# A minibinder against a Streptomyces tryptophan 2,3-dioxygenase family protein

The target was a tryptophan 2,3-dioxygenase family protein from Streptomyces virginiae, possibly a single domain of it. Its site consisted of several helices and a short loop, with hydrophobic side chains set among many charged ones, especially arginines.

Target sequence: MNPRSVGTDRWAAVGHAGDSDGDLPRPRGAETGHWFEATVQPVYVLHDEYFFIRVLQAHEMVFTAIAAEVREAIGALRAGRLAAAADHVDRAAGLLDRASALFRMVATMRPGHFSAFKQFTQGAGAIESEQYKRFEILCGLPTARRLGSEAFTQVPAVRAEAAAEGHDTVVRAYLDLRRSARFDEAEWNRFRTAFGGLEERHQRWKSTHRSLAARMLGEQPRADEST

Starting binder, 86 residues: MVKLSDYKRKDIIFALKTQVLLYIEDFESPEEAFEELFDVIAEAEGINLDEDEGAEERVEEIFDDFLEFVENNEDLKEHFEALKNR

A model of the two together, with the target as the first chain:
């Protein structure tokens, strides 16, 4: 199996040799190798393919951290800890800024090189990220209509998570807390403001992704045309 | 003392804003987006649109409040206009 062609299955492949029962001896460097086997690349003629794949893998790890902070915010809301929830949201927003900055490094690639290898990436763009989609289902209210849409075709594990009974989200946890607890309105506003900041970073990240994708496909907006 | 219904409406509008910002660009049409936003209101209210008497009218009232909020929020208005112009 080519480890690069199997996103989350890659973690299972790291444990292939002899670790079927949970008490697993790890190969030397396995902890680092597990994360860096998610980053292991075939040797290619074009260095920019290696660079692109490494940027995407690092970006996926940042979104893993973002999703973890959003889960902590959900847990804090469920525990009645409104200020702690806002702090986790603020951290997620900061990480999302860093994901945007990291992804902008794709613009340093030579455009002709991207065209030469893009077919081999098979939709490895940031928006197809499993962890990005997981961020989405943790934030809002995933409806049956949304989960059945084409947007979730390539992330069936995320779709299944969102459809599971008891799947929780920031919006669900906030609404339930709002109904069941009393805080000063300033504290509610603090949380809504923090989440608005995360939403702003998310919109900027989407815009960055769209502009870079257009540039790498040879349809880049010129700076004077993008005003 | 603040009325419970006043809080509930503000919080549902918060949830609807979140849905727009997360997903509106993934919809093919305003009609598709509106159907999802109705579903969001129903879930947030605990309403079964197929079974609860008067449910659709109650959801429509909340949705109208949200559309008024959109008209007064330039960023959200731009998202809806972009969707209409596809």

All structures and binding effects described here were computed, and none was measured.

The starting binder lay with helix 1 across the site. Its Asp11 and Phe14 met the target's Tyr174, its Gln19 met the loop at Leu141, and its Asp26 paired with Arg146. Each trial was built on and compared with the template, meaning the best design up to that point.

## Helix 1 along the site

Trial 1 changed the binder's Gln19 to Lys, and the predicted effect on binding was unfavorable. Gln19 had rested against the target's Leu141 and hydrogen-bonded to its backbone, whereas lysine only grazed Gly140, Leu141 and Pro142. The binder shifted, bringing its Thr18 and Leu22 against Leu141 but taking its Leu21 away from the target's Glu199 and Gln203. A neutral amide probably suited this loop backbone better than a long, charged side chain.

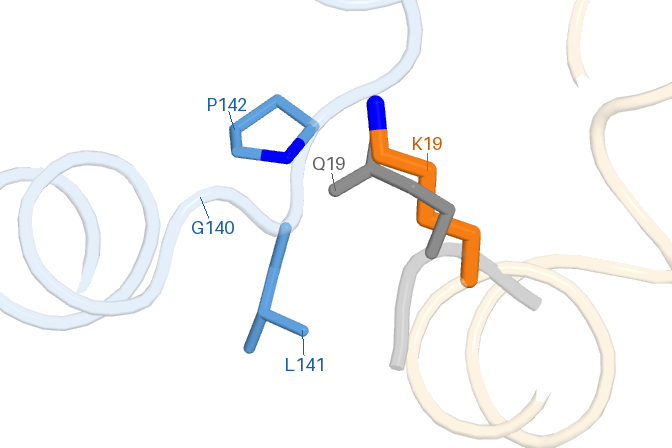
Gln19 to Lys beside the target's Gly140, Leu141 and Pro142, with the old side chain in gray, the new one in orange and target residues in blue. Each close-up shows one of several predicted models, with close polar atoms joined by dashes; the discussion ignores those that don't recur across predictions.

For trial 2, Leu21 to Trp, the computed call was that binding stayed about flat. Leucine had lain against the target's Glu199 and Gln203. The larger ring kept the Glu199 contact and the backbone hydrogen bond to Gln203, and reached Phe135, Phe195 and His202. The binder's Thr18, however, lost its hydrogen bond to Glu199, which may have offset the extra packing. The template kept leucine.

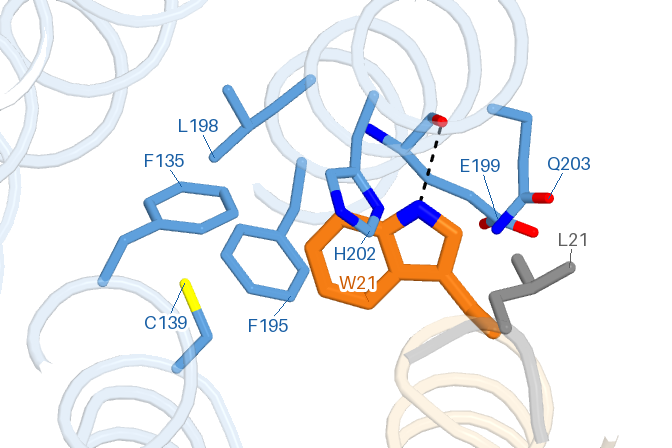
Leu21 to Trp among the target's Phe135, Phe195, Glu199, His202 and Gln203.

In trial 3, the complex bearing Asp11 to Met was predicted to be far looser than the template's. Aspartate had hydrogen-bonded to the target's Tyr174 and formed a salt bridge with Arg178, while packing against both. With methionine, the binder could not be placed reliably. An uncharged thioether is a poor substitute for a carboxylate, so the missing polar bonds were the likely cause.

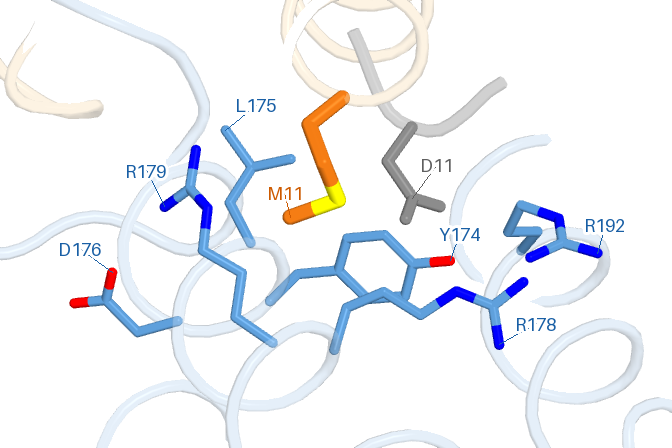
Asp11 to Met near the target's Tyr174, Arg178 and Arg192.

## Helix 2 away from the target

Trial 4 changed Phe34 to Lys, and predicted affinity was gained. Neither side chain made a lasting contact with the target, so the contacts did not explain the gain. An effect on the binder's own fold or surface was possible. This design became the template.

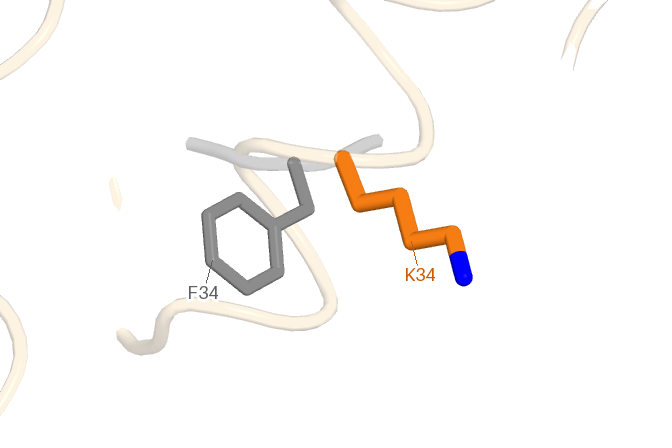
Phe34 to Lys, with no target residue near enough to be drawn.

## The face around Arg192, Phe195 and Glu199

Trial 5 combined Lys10 to Arg with Leu21 to Thr, and the modelled effect was strongly unfavorable. Like lysine, Arg10 sat against the target's similarly charged Arg192, though it added a salt bridge to Glu185. Thr21 retained leucine's contacts with the target's Glu199, Gln203 and Lys206. Further along, the binder's Tyr23 left Leu141 and Pro142, and its Glu35 replaced Glu28 in pairing with the target's Arg145. The local contacts did not account for so large a drop, and neither substitution could be singled out.

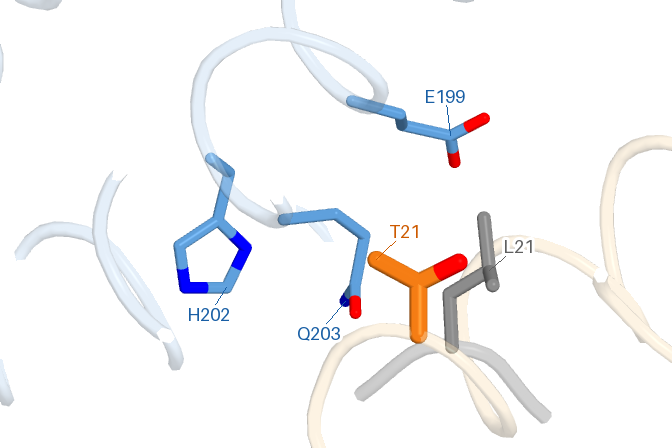
Leu21 to Thr beside the target's Glu199, His202 and Gln203.

The prediction for trial 6, Lys17 to Ser with Thr18 to His, was that binding fell steeply. Both original residues had engaged the target's Glu199, Lys17 by a salt bridge and Thr18 by a hydrogen bond, and Thr18 had also nestled against Val171 and Phe195. The variant had no dependable bound position. Serine could not supply the charge and histidine may have been too bulky, but their effects were not separated.

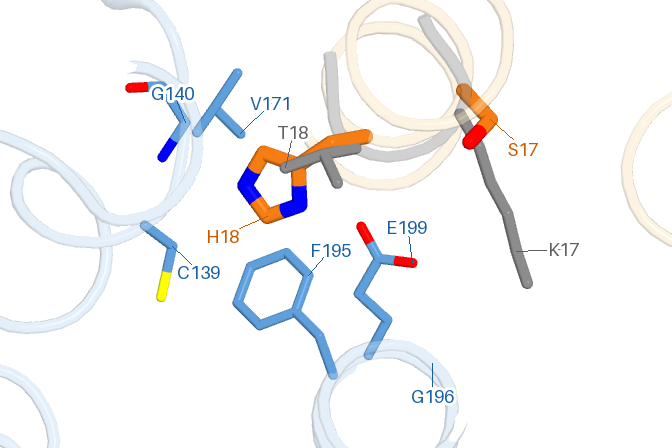
Lys17 to Ser and Thr18 to His near the target's Val171, Phe195 and Glu199.

With Phe14 to Leu in trial 7, the complex was expected to be much looser. Phenylalanine had fitted among the target's Val171, Tyr174, Phe191, Arg192 and Phe195, while leucine only brushed Arg192 and Glu199. The binder moved, losing the packing of its Asp11 against Arg178 and the salt bridge from its Lys17 to Glu199. Hydrophobicity alone was apparently insufficient in a patch that seemed to suit a broad, flat ring.

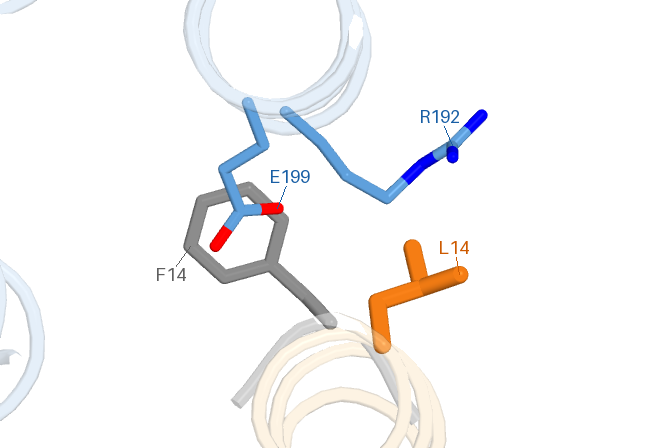
Phe14 to Leu with the target's Arg192 and Glu199.

## The edge at Arg145 and Arg146

Trial 8 paired Asp26 to Asn with Glu28 to Leu, and much of the predicted affinity was lost. Asp26 had formed a salt bridge with the target's Arg146, which asparagine scarcely reached. Glu28 had paired with Arg145, and leucine found no steady partner. The binder's Glu36 took over from Glu32 at Arg145. Removing negative charge beside these arginines plausibly caused the loss, although each substitution's share was unknown.

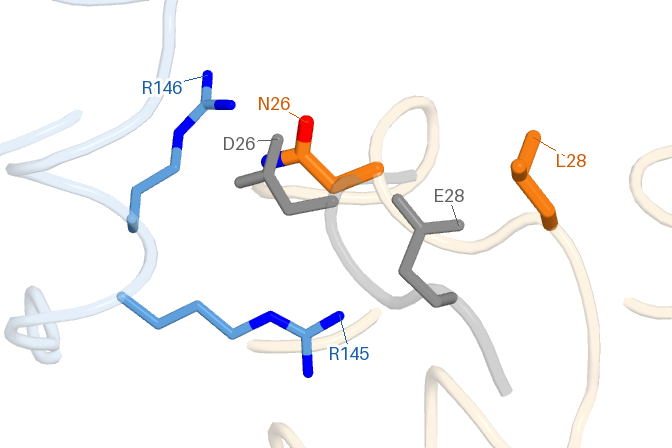
Asp26 to Asn and Glu28 to Leu by the target's Arg145 and Arg146.

## The patches at Tyr174 and Cys139

Trial 9 changed Phe14 to Arg, with a strongly unfavorable predicted effect. No reliable complex emerged. Arginine would have put a positive charge where the ring had lain between the target's aromatic residues and Arg192. Together with the leucine result, this suggested that the position needed both the shape and the nonpolar surface of phenylalanine.

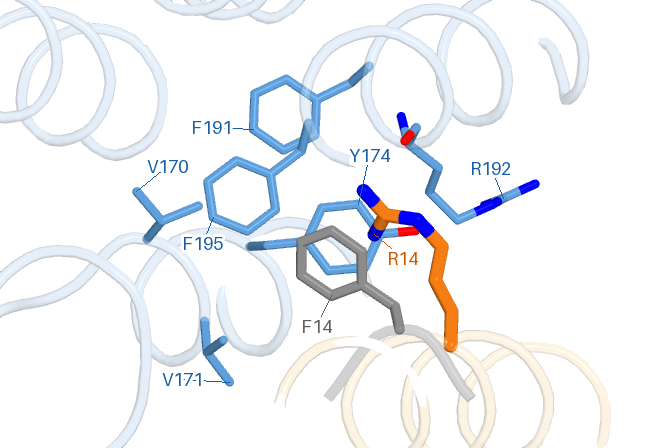
Phe14 to Arg among the target's Val171, Tyr174, Phe191, Arg192 and Phe195.

For trial 10, Tyr7 to Glu with Leu22 to Gln, computed binding was sharply down. Tyr7 had leaned on the target's Glu185 and Leu22 on Cys139, and the variant could not be positioned with confidence. Glu7 may have been repelled by Glu185, or the polar Gln22 may have fitted poorly against cysteine. The trial could not distinguish these explanations.

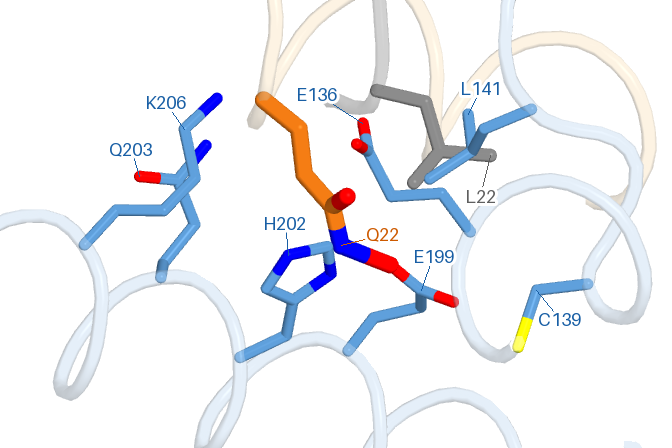
Leu22 to Gln near the target's Glu136, Cys139, Leu141 and His202.

In trial 11, the binder bearing Asp11 to Gln and Leu22 to Tyr was predicted to form a far looser complex. Again, no trustworthy arrangement was found. Glutamine could hydrogen-bond but lacked aspartate's charge for the target's Arg178, a shortcoming shared with methionine. Tyrosine may also have crowded Cys139. Because Leu22 was never changed alone, its importance remained uncertain.

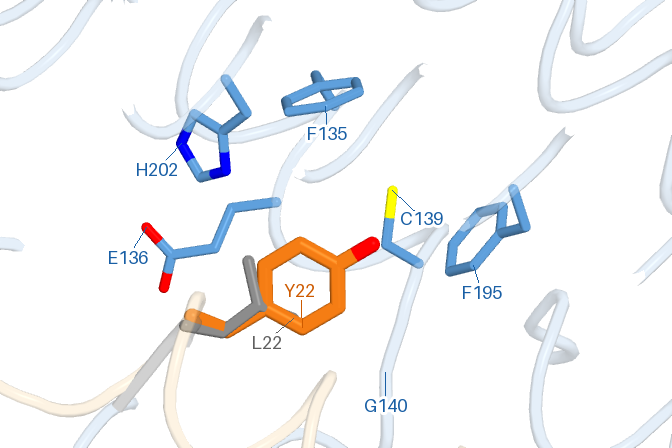
Leu22 to Tyr near the target's Phe135, Glu136, Cys139 and His202.

## The flank at Leu175 and Asp176

Trial 12 combined Glu45 to Gln with Leu83 to Val, and predicted affinity rose greatly. Glu45 had made no steady contact, whereas Gln45 packed against the target's Leu175 and hydrogen-bonded to Asp176. Position 83, in helix 4, had no stable target contact before or after. The binder's N-terminal loop also settled in, with Val2 and Asp6 against Arg179 and Tyr7 against Leu175.

The gain came even though the binder's Phe14 lost touch with Val171 and Phe191 and its Lys17 lost the salt bridge to Glu199. Removing a negative charge near Asp176 was a plausible explanation, but a contribution from Val83 could not be excluded. Both substitutions joined Lys34 in the template.

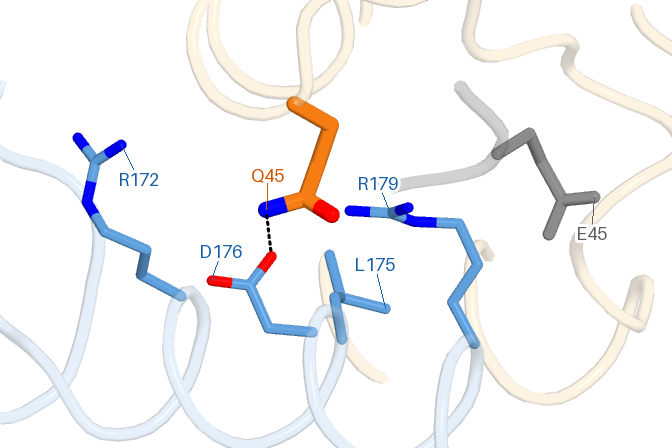
Glu45 to Gln beside the target's Arg172, Leu175, Asp176 and Arg179.

## The Leu141 loop and its surroundings

Trial 13 made Gln19 to Asn and Glu36 to Asp, and the modelled effect on binding was roughly neutral. Asn19 kept the packing and backbone hydrogen bond with the target's Leu141, though not the Gly140 contact. Asp36 kept the salt bridge with Arg145. The binder's Thr18 lost its hydrogen bond to Glu199. Both shorter side chains preserved their functional groups, which probably explained the tolerance. The template was unchanged.

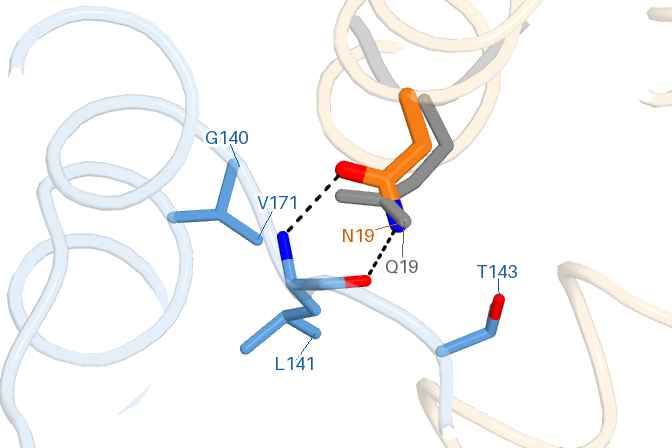
Gln19 to Asn near the target's Gly140, Leu141, Thr143 and Val171.

The call for trial 14, Phe14 to Thr with Asp26 to Glu, was a large fall in predicted binding. Phe14 had contacted the target's Tyr174, Arg192 and Phe195, but Thr14 lay against Gln203 instead. Glu26 kept none of aspartate's contacts with Arg145 and Arg146, despite having the same charge. The binder's Gln19, Ile41 and Ala44 all left Leu141. The result fitted the earlier losses on removing the ring, though Glu26 may have contributed.

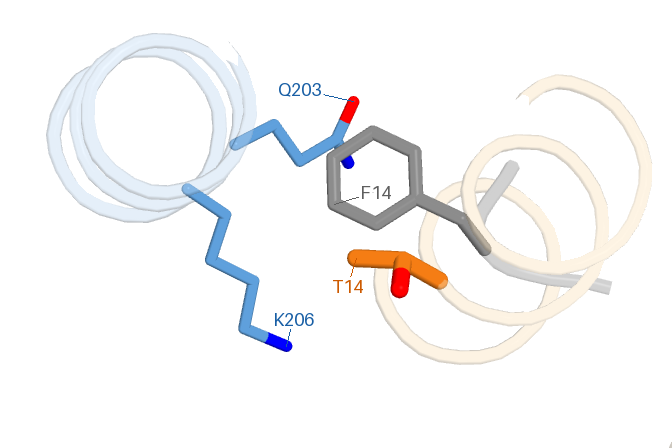
Phe14 to Thr with the target's Gln203 and Lys206.

In trial 15, the complex bearing Glu32 to Lys was predicted to be about as tight as the template's. Glutamate's salt bridge with the target's Arg145 disappeared, and lysine made no lasting contact. The binder's Glu36 also paired with Arg145, which may have made Glu32 dispensable. The substitution was not carried forward.

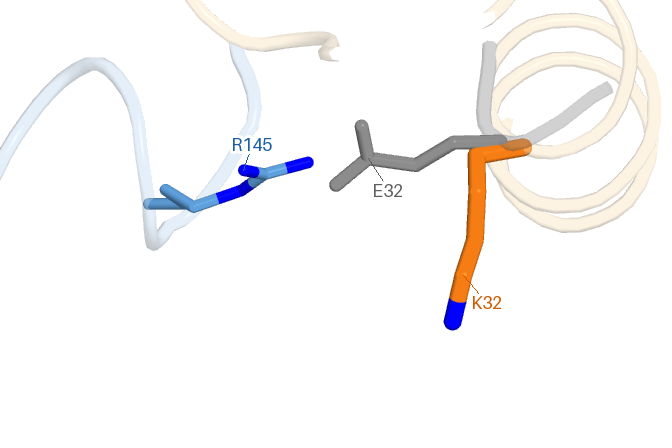
Glu32 to Lys near the target's Arg145.

## The overall design

The best design came from trial 12 and carried Phe34 to Lys, Glu45 to Gln and Leu83 to Val. It had a confidently modelled interface and was predicted to bind far better than the starting binder.

Final sequence: MVKLSDYKRKDIIFALKTQVLLYIEDFESPEEAKEELFDVIAEAQGINLDEDEGAEERVEEIFDDFLEFVENNEDLKEHFEAVKNR

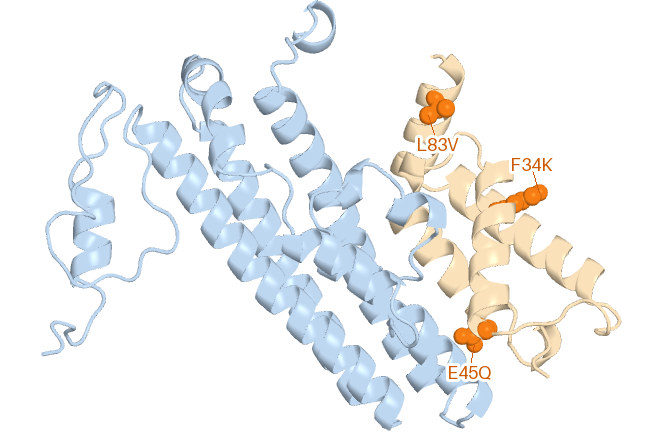
The whole final complex, with the target in pale blue, the binder in pale orange and the side chains that differ from the start as orange spheres.

## What the target wanted from a binder

The predictions most clearly favored two anchors on the binder's helix 1: a carboxylate at position 11 for the target's Tyr174 and Arg178, and an aromatic ring at position 14 for Tyr174, Arg192 and Phe195. They also favored a neutral amide at position 19 for the Leu141 backbone. Lysine rather than phenylalanine was preferred at position 34, for reasons the contacts left open.

Evidence from paired substitutions was less certain. It supported the binder's Gln45 beside the target's Leu175 and Asp176, introduced together with Val83. It also supported keeping the binder's Thr18 against Val171 and Phe195, its Leu22 against Cys139, and acidic residues such as Asp26 near Arg145 and Arg146.

The changes to avoid, by these predictions, were removing the charge at position 11, replacing the ring at 14 with a smaller or charged side chain, and placing lysine at 19. Extra bulk at position 21 and charge reversal at 32 were tolerated but brought no predicted gain.